Mutating a nanobody against a cyanobacterial dienelactone hydrolase domain protein

The starting design was a 124-residue nanobody set against the loops and short helical stretches of a dienelactone hydrolase domain-containing protein from Cyanobacteriota. All structures were models, and each mutation's effect on binding was computed, not measured. Numbering runs sequentially along each chain.

Target: MSEITTQDLKLDAGDVQIDAHLAQPAAEGTYPGVIVIQEVFGVNSHIKDVTQRFAKEGYIAIAPAIYQRQAPSFAVGYTAEDLEEGRKYKEQTKASELLNDIQSAINYLKSLPQCNGKFGSIGFCFGGHVVYLAATLPDIQATASFYGAGIATETPGGGEPTITRTKDIKGTIYAFFGTEDPLIPLDQVDQIEAELKKQNIPHRVFRYDGADHGFFCDQRASYNPTAAQDAWERVKGLFQETLKQ

Starting nanobody: QVQLQESGGGLVQAGESLRLSCAASGGTSSFYRMGWFRQAPGKEREFVASILRKRGKEYAMDFVKGRFTISRDNSKNTLYLQMNSLKPEDTAVYYCAAIMLRAYTTTLYLEDYWGQGTQVTVSS

Predicted complex (target, then binder):
């Protein structure tokens, strides 16, 4: 188990100071960056755990609080009340602000002496949608999108659905879905896969039989340990091949 | 208001069996997914088993170990965990969890609900 350091800090996004959780290897060296994007529940213990897991794997990982404009310090659990509050903040987000916040996280990592200048992103649920959108940023070489609802039907802040931006994706994207996910019908998964293929984007789409929405989060009843373990290995392989080369 | 109440815990000897029950109330329809977690002293809560209901059919997922079996009685709205060949390492508080599918305008979300837990203690 690799030793890591963690700290909480603020990112300058221009219009707002964004809270962020940073984790990095304790050993000296250069490491790629990974941007970890929250669900609707804020940068909570699950998201911090994922961030720290990447640091243990040899990445400088950061989780920006993308709800900063809506609810500073929002980081909650998984009760019905938590969900009701978090979904309201999601509905107030805008694609332009989300992209700006992710770029601010990238810029911060670029400033670190230990950063090798290569970046990936990973996100879950709402964050799965957000990292699909952020895959259009030139600095992102690899994206792991987990059960991103609404990619085929909408975009934060309104306008054309996020899937229509697929042609602008610059790197490789792995998208992970459960076949029993009631939030993401399989025909939408098929649309995403078809669009990635049509636009000639390096990609893989994984469909986990029996898994539903939120299968990666071991703090929820939706957790699927077989799917979560396989998906984690796939993400490690993707980031190793794209960011550590 | 959704309520989950666990029962069937207790003190047993290694190698014996227990059957945990979770009575669910307050839902207007069948829960989308129900499951069991456990938390041993000084450890994080961990997944044990879950069961998904889709179109009147149930899909169950258990630990690969082969000792625990999850099942559900829809007529009693009750979830079960049959625990065989118990080991001291199985000592923990066992929590029932459930997911209700909710619609907010046109968007679907999963809402999590938890019981208070039941203690299982396995002596050597």
């Amino acid at each position: 188990m690799s030793e890591i350091t963690t700290q909480d800090l603020k990112l300058d996004a221009g219009d707002v100071q964004i809270d962020a959780h940073l984790a990095q290897p304790a050993a000296e060296g250069t490491y790629p960056g990974v941007i970890v994007i929250q669900e609707v529940f804020g940068v909570n213990s699950h998201i911090k755990d994922v961030t720290q897991r990447f640091a243990k794997e040899g990445y400088i990982a950061i989780a920006p609080a993308i709800y900063q404009r809506q609810a500073p310090s929002f980081a909650v659990g998984y009760t019905a009340e938590d969900l009701e509050e978090g979904r309201k903040y999601k509905e107030q987000t805008k694609a332009s602000e989300l992209l700006n916040d992710i770029q601010s996280a990238i810029n911060y990592l670029k400033s670190l002496p230990q950063c090798n200048g290569k970046f990936g992103s990973i996100g879950f649920c709402f964050g799965g949608h957000v990292v699909y959108l952020a895959a259009t940023l030139p600095d992102i070489q690899a994206t792991a999108s987990f059960y991103g609802a609404g990619i085929a039907t909408e975009t934060p802040g309104g306008g054309e659905p996020t899937i229509t931006r697929t042609k602008d994706i610059k790197g490789t994207i792995y998208a992970f879905f459960g076949t029993e996910d009631p939030l993401i019908p399989l025909d939408q998964v098929d649309q995403i896969e078809a669009e990635l293929k049509k636009q000639n984007i390096p990609h893989r789409v994984f469909r986990y039989d029996g898994a539903d929405h939120g299968f990666f989060c071991d703090q929820r009843a939706s957790y699927n340990p077989t799917a979560a373990q396989d998906a984690w290995e796939r993400v490690k392989g993707l980031f190793q091949e794209t960011l550590k080369q | 208001q959704v309520q989950l109440q666990e029962s069937g815990g207790g003190l047993v000897q290694a190698g014996e069996s227990l059957r945990l029950s979770c009575a669910a109330s307050g839902g207007t329809s069948s829960f989308y997914r129900m499951g069991w977690f456990r938390q041993a002293p000084g450890k994080e809560r961990e997944f044990v088993a879950s069961i998904l209901r889709k179109r009147g059919k149930e899909y169950a997922m258990d630990f690969v170990k082969g000792r625990f079996t999850i099942s559900r009685d829809n007529s009693k709205n009750t979830l079960y965990l049959q625990m065989n060949s118990l080991k001291p390492e199985d000592t923990a508080v066992y929590y029932c969890a459930a997911i209700m599918l909710r619609a907010y305008t046109t968007t679907l979300y999963l809402e999590d609900y938890w019981g208070q837990g039941t203690q299982v203690t396995v002596s050597s």

The nanobody's CDR1 and CDR2 loops faced the target's acidic Glu180 and Asp212. CDR3 reached from the helix bearing the target's Leu83, Arg87 and Lys90 across to Leu183 and Arg220, while framework side chains covered the target's Arg220 to Pro225. This design was the first lead.

The first mutant changed tyrosine 109 to arginine and glutamate 111 to asparagine, and was predicted to be neutral. Tyr109 had packed against the target's Leu83 and Arg87 and hydrogen-bonded to Lys90. Arginine kept only Arg87, a neighbor of like charge, and Asn111 kept the target's Ala80 but lost Leu83. Small gains elsewhere may have compensated.

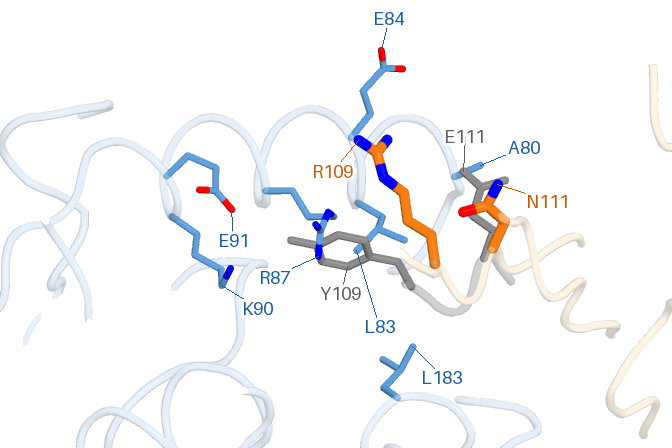
Tyrosine 109 to arginine and glutamate 111 to asparagine near the target's Ala80, Leu83 and Arg87, with old side chains gray, new ones orange and target residues blue. In every panel, a dashed line is a polar contact in that particular model; the text follows the consensus of the predictions, so the two can differ.

Changing isoleucine 99 to glutamine and glutamate 111 to proline was predicted to impair binding severely. Ile99 had rested on the target's Ala221 and Ser222, and Glu111 on Ala80 and Leu83, but the mutant could not be placed reliably. Proline may have distorted CDR3, or polar glutamine may have suited its site poorly.

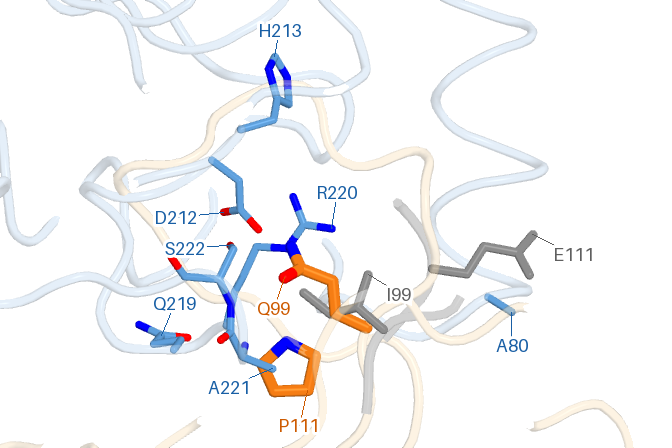
Isoleucine 99 to glutamine and glutamate 111 to proline, overlaid on the earlier pose near the target's Ala80, Ala221 and Ser222.

A mutant combining tyrosine 104 to tryptophan with glutamate 111 to aspartate ranked worse. The larger ring still packed only against the target's Arg87. The shorter Asp111 no longer reached the target's Leu83, and the nanobody's Tyr113 left Ala80, so thinner packing on this helix was a possible cause.

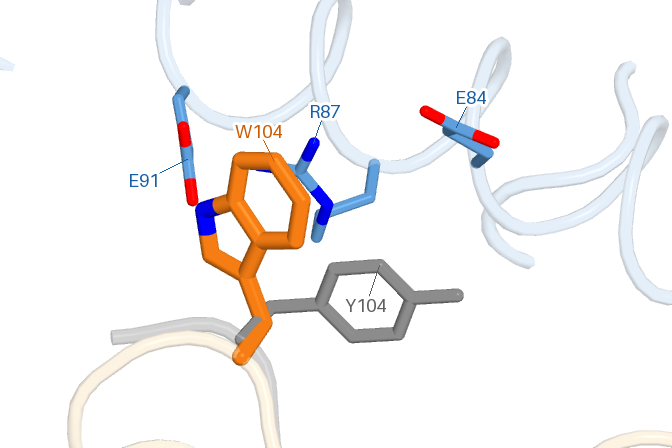
Tyrosine 104 to tryptophan beside the target's Glu84, Arg87 and Glu91.

Isoleucine 99 to phenylalanine, together with tyrosine 109 to lysine, underperformed in silico. Phe99 added contact with the target's Asp212, and Lys109 formed a salt bridge with Glu84. However, position 109 gave up the target's Leu83 and Lys90, and the nanobody's Tyr104, Glu111 and Tyr113 all lost contacts with that helix. Neither mutation could be blamed alone.

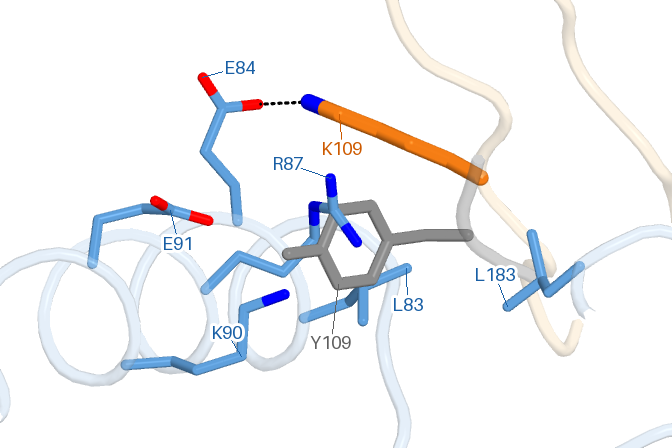
Tyrosine 109 to lysine among the target's Leu83, Glu84, Arg87 and Lys90.

Tyrosine 109 to tryptophan alone was predicted to improve binding. The hydrogen bond to the target's Lys90 disappeared, but the indole packed against Val40, Leu83, Arg87, Lys90 and Leu183. Arginine and lysine have long hydrocarbon stems, so this site probably favored a broad ring over a flexible cation. The mutant became the current lead.

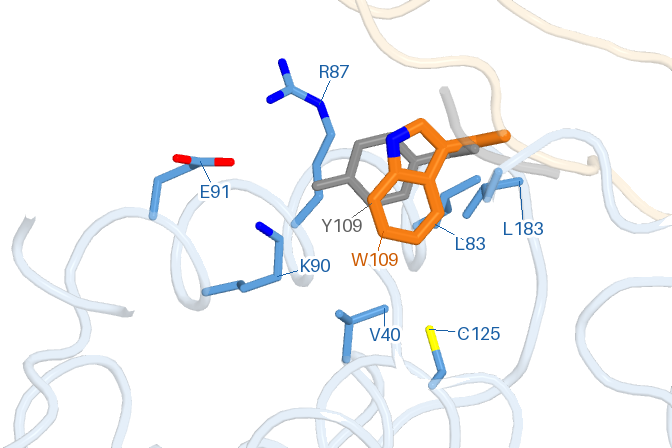
Tyrosine 109 to tryptophan among the target's Val40, Leu83, Arg87, Lys90 and Leu183.

In CDR2, leucine 52 to phenylalanine was expected to hurt. The side chain moved from the target's Glu180 to Gly210, and the nanobody's Lys54 switched its salt bridge from Glu180 to Asp209. The ring seemed to loosen the loop's hold on Glu180.

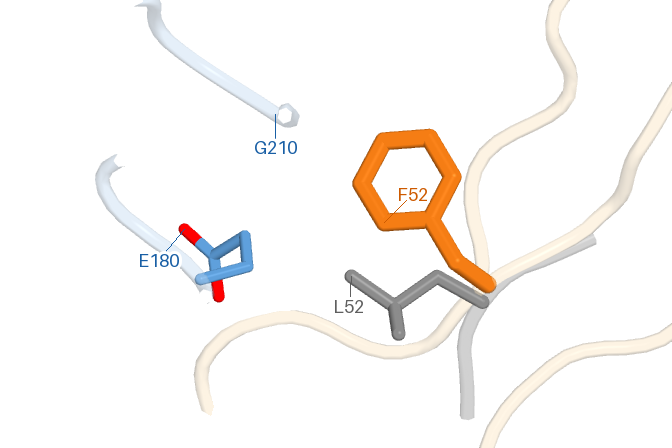
Leucine 52 to phenylalanine near the target's Glu180 and Gly210.

The pair lysine 54 to arginine and aspartate 112 to glutamate outperformed the current lead in silico. Arg54 packed against the target's Glu180 and Pro182, replacing the lysine's salt bridge, while the nanobody's Arg55 gained a salt bridge and Tyr59 a hydrogen bond to Glu180. Glu112 kept the aspartate's salt bridge to the target's Arg220 and hydrogen bond to the Ala221 backbone. The richer network around Glu180 was a plausible explanation, although the mutations were not separated. Both were carried forward.

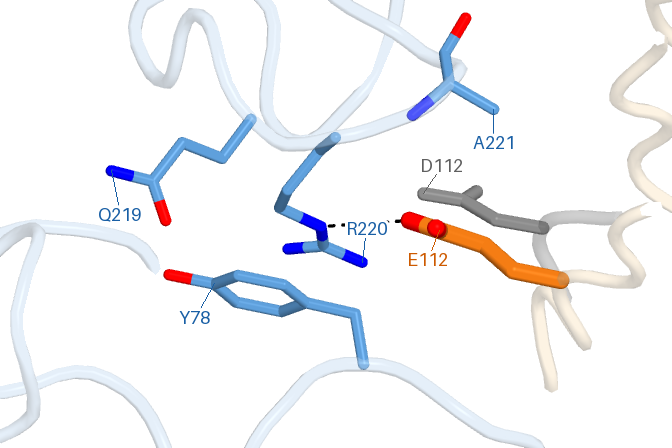
Aspartate 112 to glutamate beside the target's Tyr78, Arg220 and Ala221.

On this new lead, leucine 52 to phenylalanine again ranked worse. The ring traded the target's Glu180 and Asp212 for Gly210. Arg54 of the nanobody gained salt bridges to Glu180 and Asp209, but Arg55 and Tyr59 lost their bonds to Glu180. Seen in two backgrounds, the penalty suggested that leucine's shape fitted this site better.

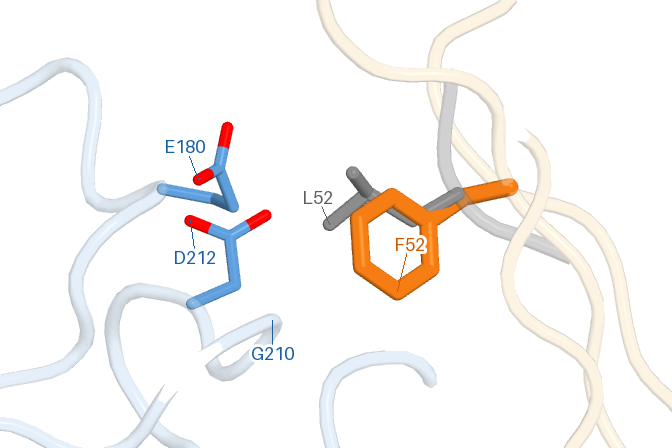
Leucine 52 to phenylalanine near the target's Glu180, Gly210 and Asp212.

In CDR1, tyrosine 32 to lysine left the ranking essentially unchanged. Lysine preserved packing on the target's Pro182 and Asp212 and made salt bridges to Glu180 and Asp212, where tyrosine had hydrogen-bonded to Asp212. The nanobody's Leu52 and Arg54 lost packing, which may have cancelled the benefit, and tyrosine stayed.

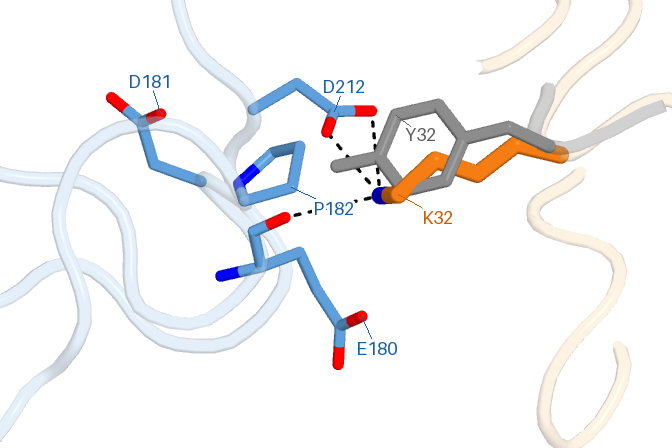
Tyrosine 32 to lysine near the target's Glu180, Pro182 and Asp212.

Arginine 33 to valine with tyrosine 59 to tryptophan was predicted to be beneficial. Valine gave up a salt bridge to the target's Asp212 and only grazed Asp212 and Ala221. Trp59 covered the target's Glu180, Asp209 and Gly210 as tyrosine had, but hydrogen-bonded to Asp209 instead of Glu180. The nanobody's Arg54 also gained a hydrogen bond to the Glu180 backbone. This mutant became the current lead.

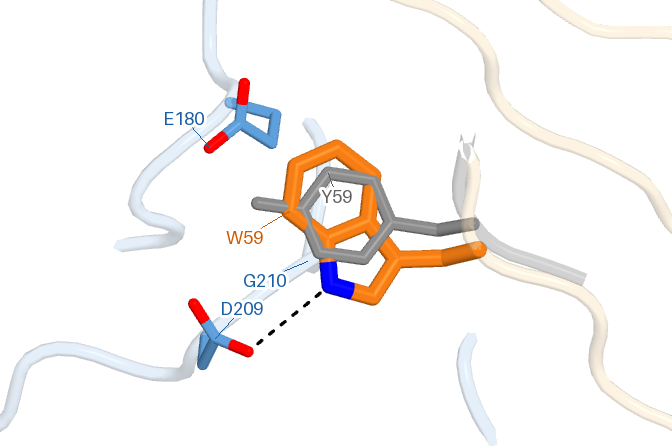
Tyrosine 59 to tryptophan against the target's Glu180, Asp209 and Gly210.

Serine 50 to glycine plus leucine 52 to proline ranked far worse. Position 50 had no stable contact before or after, whereas proline abandoned leucine's packing on the target's Glu180 and Asp212. The nanobody's Arg54 also lost its hydrogen bond to Glu180, and Arg45 its bonds to Gln219. Glycine loosens a backbone and proline constrains it, so either could have reshaped CDR2.

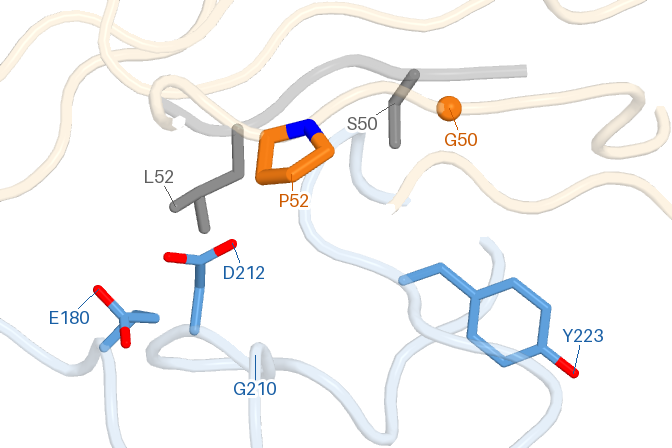
Serine 50 to glycine and leucine 52 to proline near the target's Glu180, Gly210, Asp212 and Tyr223.

Reverting tryptophan 59 to tyrosine was predicted to be neutral, and tryptophan was retained. Tyrosine covered the same target residues and hydrogen-bonded to both Glu180 and Asp209. With the rings nearly interchangeable, the earlier gain probably owed more to Val33. Valine's sparse contacts did not explain why, though removing a bulky arginine may have let CDR2 settle.

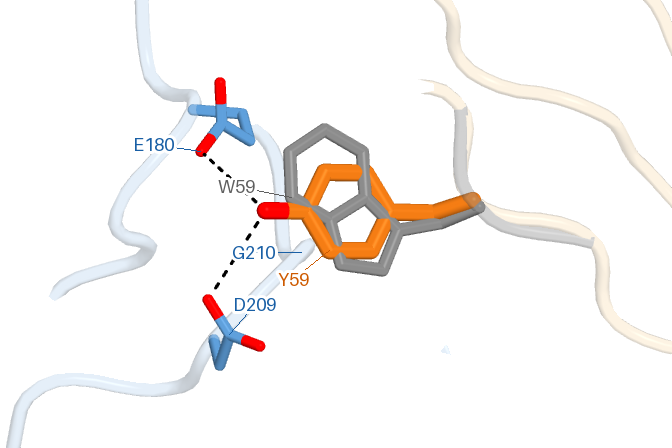
Tryptophan 59 to tyrosine against the target's Glu180, Asp209 and Gly210.

Leucine 108 to isoleucine ranked level with the current lead and was not kept. Leucine had only brushed the target's Pro182 and Leu183, while its isomer packed against Leu183, apparently too small a difference to matter.

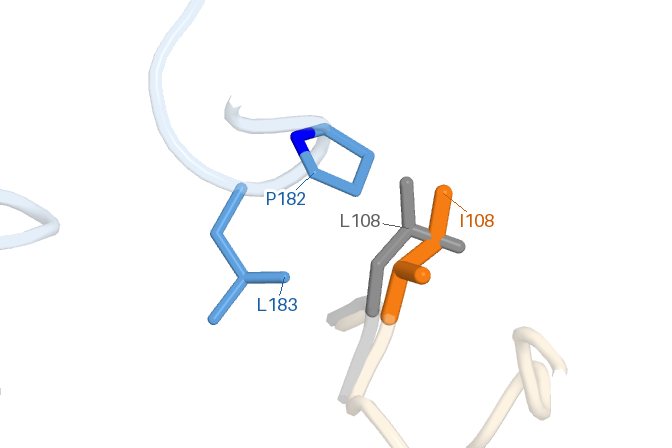
Leucine 108 to isoleucine beside the target's Pro182 and Leu183.

Isoleucine 99 to valine was also predicted to be neutral, and isoleucine stayed. The shorter side chain lost the target's Ser222 but held Ala221, suggesting that a compact hydrophobic group was enough.

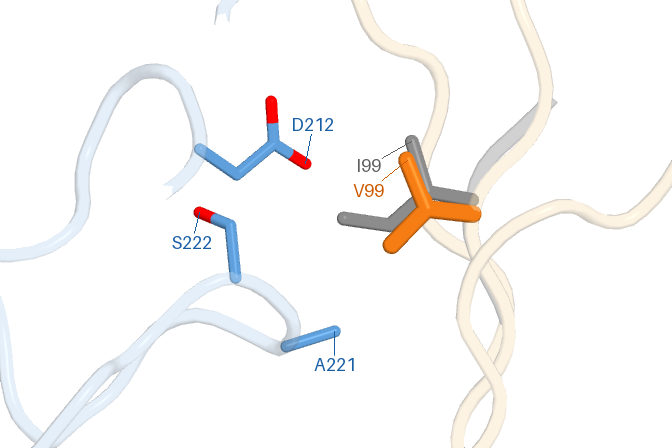
Isoleucine 99 to valine near the target's Asp212, Ala221 and Ser222.

Arginine 55 to glycine was expected to hurt greatly. Arg55 had formed a salt bridge with the target's Glu180 and a hydrogen bond to the Thr179 backbone, and glycine replaced neither. The nanobody's Arg54 and Leu52 lost contacts too, and a new salt bridge from Lys57 to the target's Asp209 did not compensate. Arg55 appeared to anchor the loop.

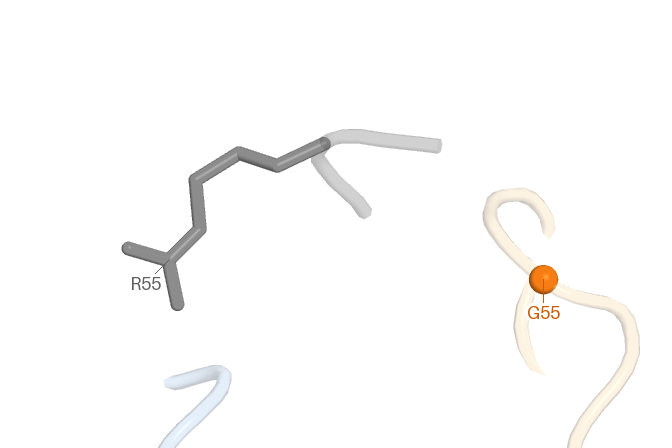
Arginine 55 to glycine, with the previous nanobody overlaid on the new pose and no target residue near enough to draw.

The best design therefore carried arginine 33 to valine, lysine 54 to arginine, tyrosine 59 to tryptophan, tyrosine 109 to tryptophan and aspartate 112 to glutamate. It ranked far better than the start, and its interface was predicted with confidence.

Final nanobody: QVQLQESGGGLVQAGESLRLSCAASGGTSSFYVMGWFRQAPGKEREFVASILRRRGKEWAMDFVKGRFTISRDNSKNTLYLQMNSLKPEDTAVYYCAAIMLRAYTTTLWLEEYWGQGTQVTVSS

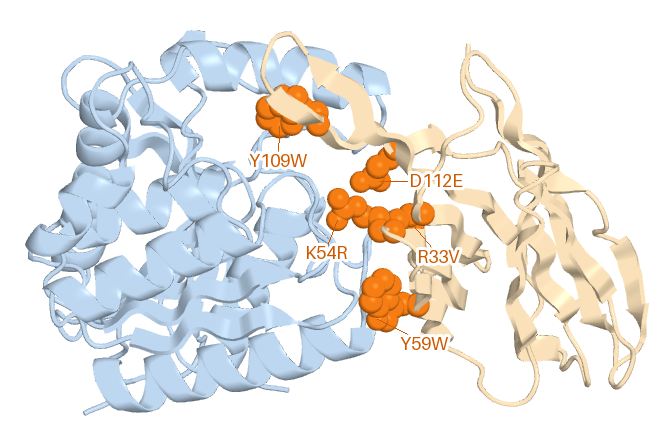
The final complex, with the target pale blue, the nanobody pale orange and side chains that differ from the start as orange spheres.

Against this target, the predictions favored tryptophan at nanobody position 109, spread over the target's Val40, Leu83, Arg87 and Lys90. Around the target's Glu180, they favored leucine at 52, arginine at 55, and either tryptophan or tyrosine at 59. Arginine at 54 and glutamate at 112, the latter facing the target's Arg220, were favored as a pair. Valine appeared preferable to arginine at 33, while 99 and 108 tolerated similar branched hydrophobic side chains.

The predictions argued against phenylalanine at 52 and glycine at 55 and, less certainly because other mutations accompanied them, proline at 52 or 111. New salt bridges did not reliably help, and appeared to count for less than preserving the packing on the target's helix and the CDR2 network around Glu180.